Interviewer: The target is a BrnT family toxin from a Planctomycetota bacterium: MRIVWDSEKETANLERHGIDFATAAQVFADPQAVTDYDADHSRDGEDRWTTIGLAGGLLILVRVTWTDRDGDDEMRIISARPADPRDRTIYLQG

The starting nanobody, numbered sequentially, is: QVQLVESGGGLVQPGRSLRLSCAASGYSISLRYNAWYRQAPGKQRELVASIRGDGSTKYADSVKGRFTISRDNGKNTVYLQMNSLKPEDTAVYYCNVDRRFYWGQGTQVTVSS

This is the structural model for those sequences.
């Protein structure tokens, strides 16, 4: 499975949320990460998912929004932000 | 480390019911995406039913009203109750956790007279 992203979206995300996508991708190696369907941001023809996990050398809890690529075994990162209190509760209880 | 073990498949006549179980170990199934997928010979794997962390559910149109997904957090187990089975439901059924990350080995369901 490959993790991909748009470099311009990564730059915008770093400016807005302080997290680049190379750092965000570390959540997918967290064995305690929690993934769920993102109903609020899913669209016709593109299902979106959230993964909450540790990144930044296990120092930062991050919520990453991603989608599958049609025809490939790829995950495309769309956005990432620091976990909010609800995300933290899900991670700790999940 | 993480294991998902499906059970409850078999050969049944049309109109009968089966209950599939997916027992998880090494990993909690609560507060996250759980799903059942199926794959018939010569076809792509398709979503049958899913349950989100908040308990909301989604079903493929072909199974709505007949199948029910549920989760027992105390037993760390996800179920698929399959009623009014049709020959078209014949497939290998796979348990899934966290969308792409954890899969069971599959259990065969065959509906034939």

Designer: Structures and effects alike come from computing and comparing predicted interfaces, not from measurement.

Interviewer: What does the binder mutation D98S do?

Designer: D98, in CDR3, rests against target T35 and hydrogen-bonds to its backbone. Serine is predicted to be highly damaging, so the starting design remains the parent sequence. S98 only grazes T35, probably being too short to keep the bond, and binder R52 also loses its bond to the backbone of target Y37.

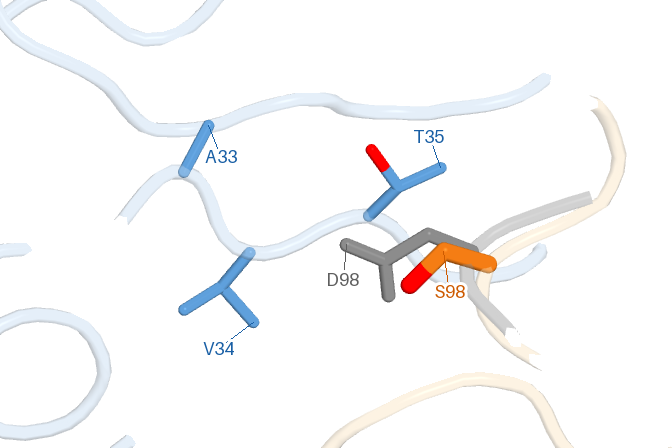
D98S is shown near target A33, V34 and T35, with the old side chain gray, the new one orange and target residues blue. In every panel, a dashed line is a polar contact in that particular model; the text follows the consensus of the predictions, so the two can differ.

Interviewer: What about Y33A, in CDR1?

Designer: Y33 forms a backbone-to-backbone hydrogen bond with target T35 and lies against target W49. This mutation is predicted to be strongly deleterious, and tyrosine stays. No reliable binding arrangement emerges. Alanine could still make the backbone bond, which suggests that the ring is what is missed.

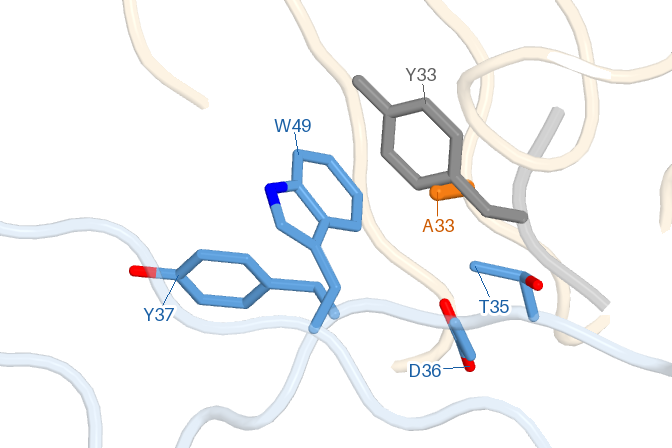
Y33A is shown with target T35, D36, Y37 and W49.

Interviewer: How do S30T and R32K fare together?

Designer: In CDR1, S30 just brushes target Q93 and G94, while R32 bonds to the backbone of target A33 and leans on V34. The pair is predicted to be severely damaging and is dropped. The variant cannot be placed with confidence. Lysine keeps the charge but may lack arginine's hydrogen-bonding geometry, although S30T could share the blame.

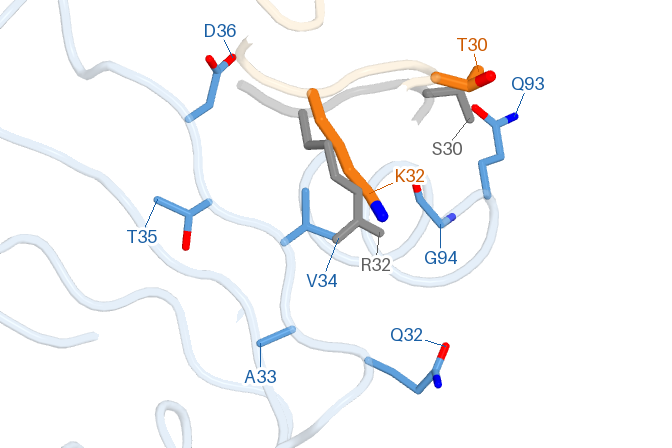
S30T and R32K appear with target A33, V34, Q93 and G94.

Interviewer: And R52T, in CDR2?

Designer: R52 contacts target Y37 and bonds to its backbone. Threonine is predicted to be neutral, leaving the parent sequence unchanged. T52 hardly reaches target D36 or Y37, so the arginine's contacts seem to bring little net benefit.

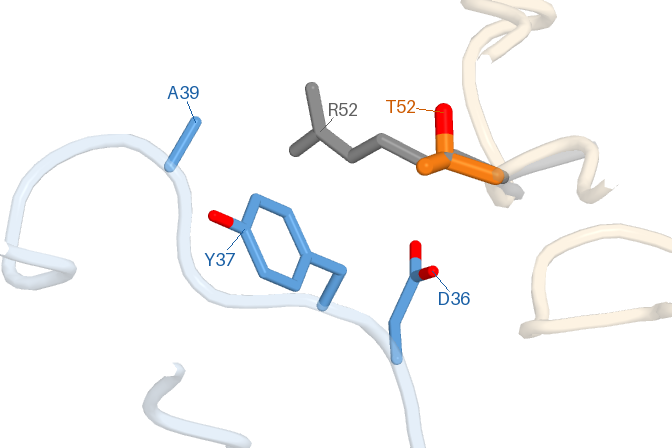
R52T is drawn beside target D36, Y37 and A39.

Interviewer: What happens with F101A?

Designer: F101, in CDR3, sits against target M75. Alanine is predicted to be tolerated, but without a gain it is not adopted. A101 makes no lasting contact with the target, suggesting that this hydrophobic contact is dispensable in the present design.

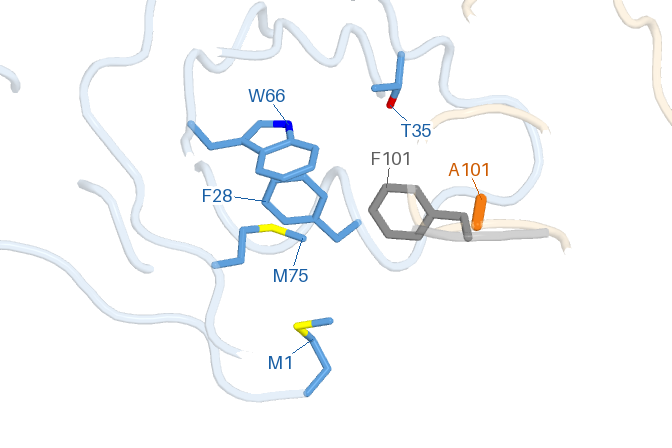
F101A is shown among target F28, W66 and M75.

Interviewer: Suppose L31N is combined with D98N?

Designer: L31, in CDR1, nestles against target helix residues I90 and Q93, and D98 holds the backbone of target T35. The combination is predicted to be deleterious and is set aside. N31 bonds to Q93, N98 bonds to the backbones of target A33 and T35, and binder residues 26 to 28 gain contacts. However, binder R32 and R52 lose their bonds to the target backbone. Those losses, or the missing leucine packing, may outweigh the new bonds.

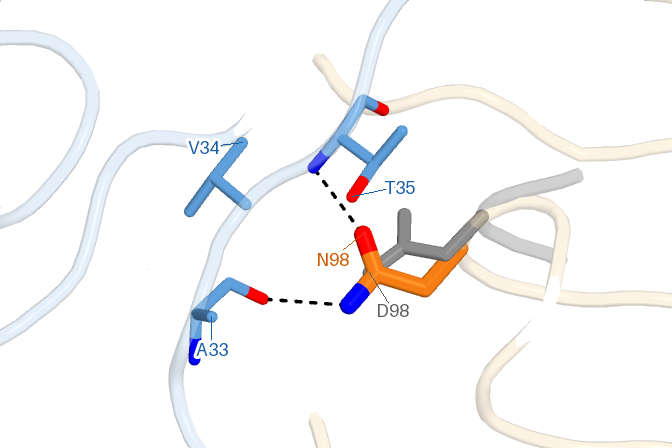
D98N appears next to target A33, V34 and T35.

Interviewer: What does R99A do in CDR3?

Designer: R99 lies against target W49 and W66 and forms a salt bridge with target D68. The mutation is predicted to be beneficial, and this variant becomes the parent sequence. A99 still touches W49, and binder F101 now reaches target T35 and W66, though binder R52 loses its backbone bond to target Y37. Removing a long, charged side chain may let the loop settle more snugly around the tryptophans.

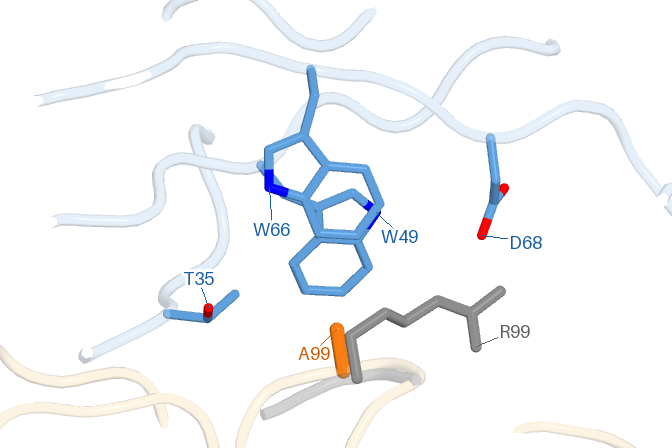
R99A is shown with target T35, W49, W66 and D68.

Interviewer: On that background, how does D54H fare?

Designer: D54, in CDR2, has only glancing contact with target D36. Histidine is predicted to be damaging, so aspartate remains. H54 is just as peripheral, while binder R52 regains its bond to target Y37 and binder F101 leaves target T35. These contacts don't clearly explain the result.

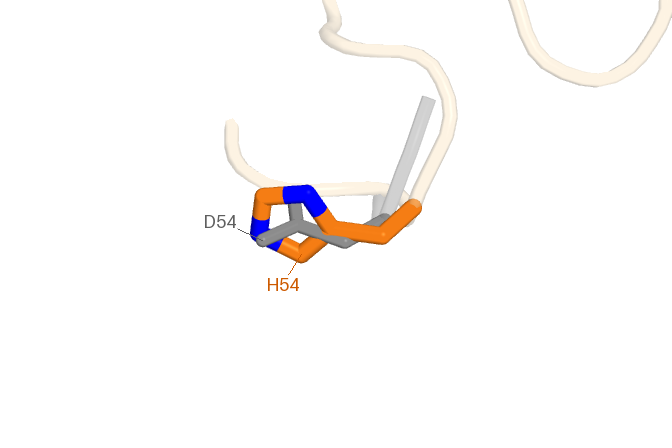
D54H is shown with no target residue close enough to draw.

Interviewer: What about R32L alone?

Designer: R32 still bonds to the backbone of target A33 and touches V34. Leucine is predicted to be highly deleterious and is rejected. The binder's placement becomes uncertain. Leucine offers hydrophobic surface but no side-chain hydrogen bond donor, so arginine's polar tip and reach probably matter.

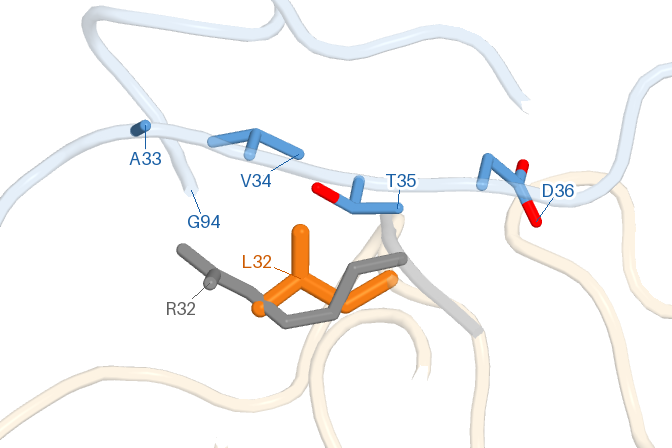
R32L, laid onto the parent's pose, is shown near target A33, V34 and T35.

Interviewer: And Y33S?

Designer: In the current parent sequence, Y33 pairs with the backbone of target T35 and fits against target D36, Y37 and W49. Serine is predicted to be very damaging, and the parent sequence stands. S33 keeps the T35 bond and adds one from its backbone to D36, but the packing disappears. Backbone bonds apparently cannot replace the ring.

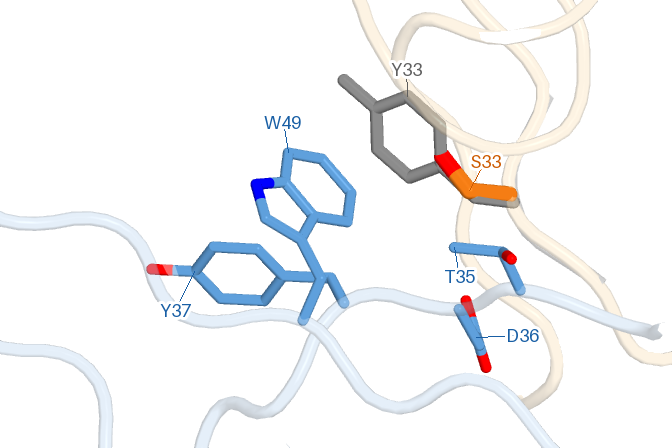
Y33S is drawn with target T35, D36, Y37 and W49.

Interviewer: What if R32H and Y33R come together?

Designer: R32 engages target A33 and V34, and Y33 continues along target T35 to Y37 and across to W49. This variant is predicted to be strongly deleterious and goes no further. It yields no dependable complex. Histidine has less reach than arginine, and R33 puts a charge where a ring was, so either could be responsible.

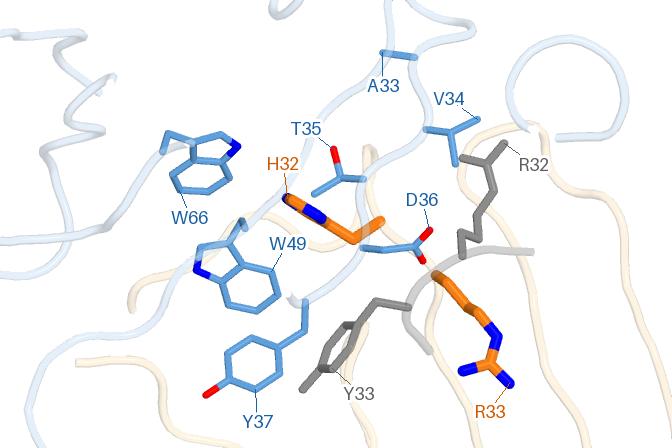
R32H and Y33R appear with target A33 through Y37, W49 and W66.

Interviewer: How about R32W with R100Y?

Designer: R32 has its contacts with target A33 and V34. R100, in CDR3, lies against target W66, D68 and M75, forms salt bridges with D68 and D73, and bonds to the backbone of E74. The double mutation is predicted to be severely damaging, so both arginines stay. No trustworthy arrangement is found. Bulky, uncharged rings probably cannot reproduce these polar interactions, though the two effects aren't separable.

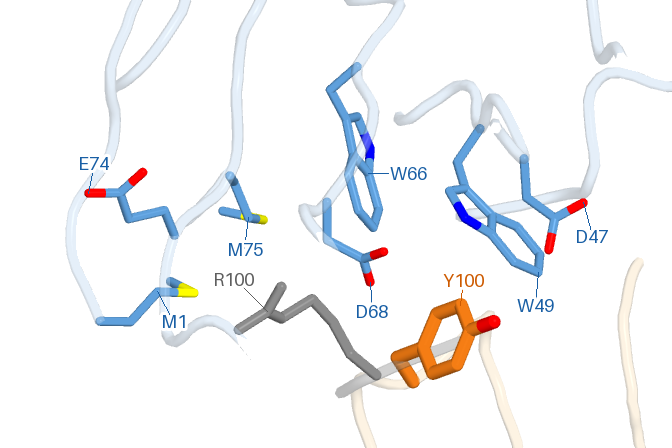
R100Y, with the variant laid onto the parent's pose, is shown near target W66, D68, E74 and M75.

Interviewer: What do Y27H and R52D do?

Designer: Y27, in CDR1, has no persistent target contact at this stage, and R52 simply rests on target Y37. Together the mutations are predicted to be advantageous, and both join R99A in the parent sequence. H27 bonds to the backbone of target P31. D52 keeps the Y37 contact, and binder K58 now touches that ring too. These gains may outweigh placing D52 near the like-charged target D36 and losing binder R100's bond to target E74, but neither mutation can be credited alone.

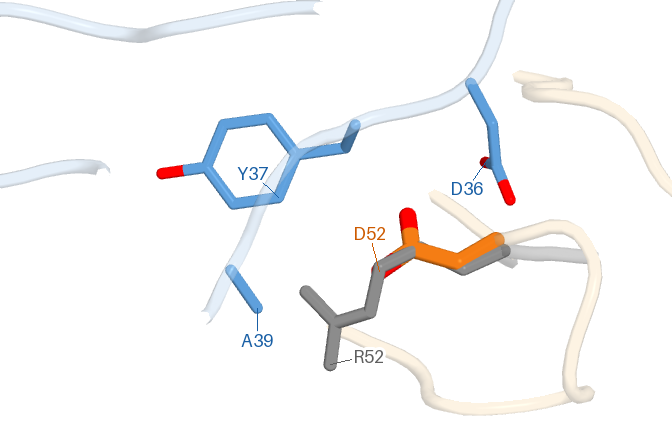
R52D is shown beside target D36, Y37 and A39.

Interviewer: What happens with R32M plus A99T?

Designer: R32 still holds target A33 and V34, and A99 touches target W49. The pair is predicted to be highly deleterious and is not kept. The binder has no convincing position on the target. Methionine is long but lacks arginine's charge and donors, and branched threonine might crowd W49. Either could contribute.

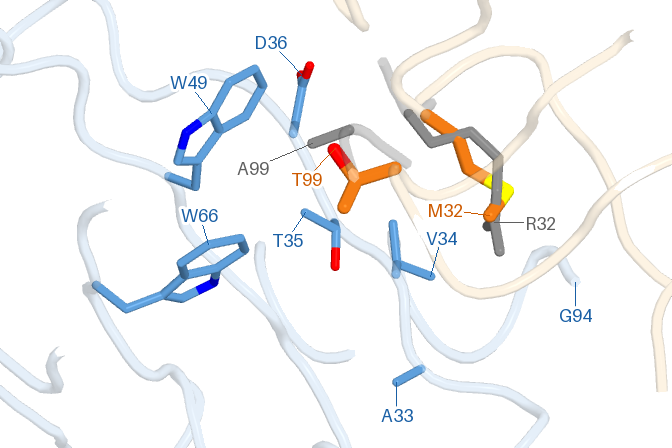
R32M and A99T are drawn with target A33, V34, W49 and W66.

Interviewer: And Y33M with D54E?

Designer: Y33 bonds through its backbone to target T35 and D36 and contacts D36, Y37 and W49, while binder D54 skims D36. This variant is predicted to be damaging, so the parent sequence is retained. M33 preserves those contacts, E54 forms a salt bridge with target R86, and binder A99 reaches target W66, while binder D52 parts from target D36 and Y37. The contacts give no clear explanation, though flexible methionine may fill the site less well than a rigid ring.

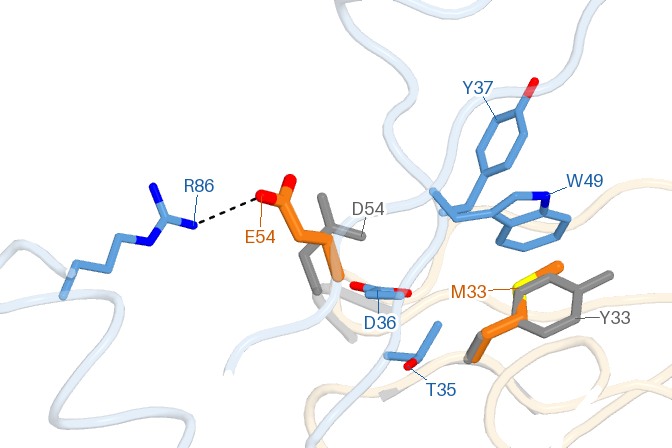
Y33M and D54E appear with target T35, D36, Y37, W49 and R86.

Interviewer: How does K58N fare alongside R100G?

Designer: K58, in CDR2, lies against target Y37 and hydrogen-bonds to it. R100 contacts target W66 and M75, pairs with D68 and bonds to the backbone of D72. Replacing both is predicted to be strongly deleterious, and neither mutation is adopted. N58 and G100 make no sustained target contact, although binder A99 gains target W66. Losing both long, positive side chains probably loosens two separate patches, with each one's share unknown.

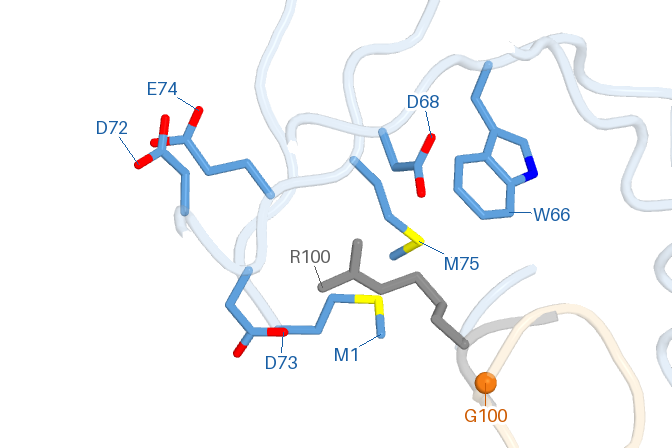
R100G is shown with target W66, D68, D72 and M75.

Interviewer: Which design comes out best overall?

Designer: The one carrying Y27H, R52D and R99A. Together they are predicted to be highly advantageous over the start, with a confidently modelled interface. Its sequence is: QVQLVESGGGLVQPGRSLRLSCAASGHSISLRYNAWYRQAPGKQRELVASIDGDGSTKYADSVKGRFTISRDNGKNTVYLQMNSLKPEDTAVYYCNVDARFYWGQGTQVTVSS

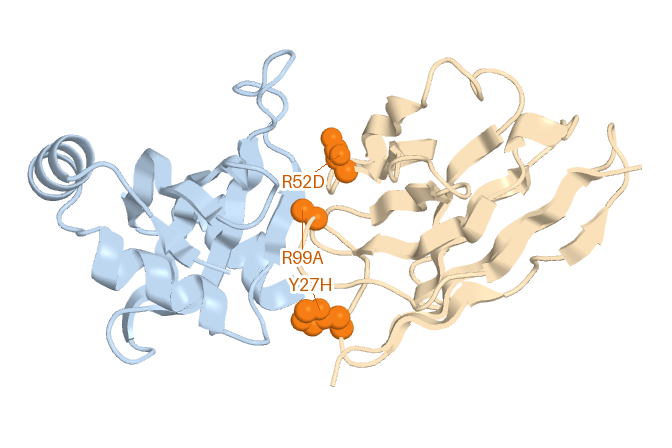
The final complex is shown with the target pale blue, the binder pale orange and the side chains from Y27H, R52D and R99A as orange spheres.

Interviewer: What does this target want from a binder?

Designer: The predictions favor a binder that hydrogen-bonds along the target backbone from A33 to T35 and covers the nearby aromatic residues. Single mutations point to three binder positions: arginine at 32 to bond with target A33, tyrosine at 33 to pair with target T35 and pack against W49, and aspartate at 98 to reach the T35 backbone. Small alanine is preferred to arginine at 99, beside the target's tryptophans.

With support only from paired mutations, the predictions also favor hydrophobic L31 against the target helix, H27 by target P31, D52 and K58 on target Y37, and a long, positive R100 by target D68. Binder positions 52 and 101 accept smaller side chains, at least in the starting design.

The predictions argue against replacing binder R32, removing the ring at 33, shortening 98 to serine or putting histidine at 54. They also caution against trading packing for extra hydrogen bonds or salt bridges, since variants can gain those and still be predicted to bind less well.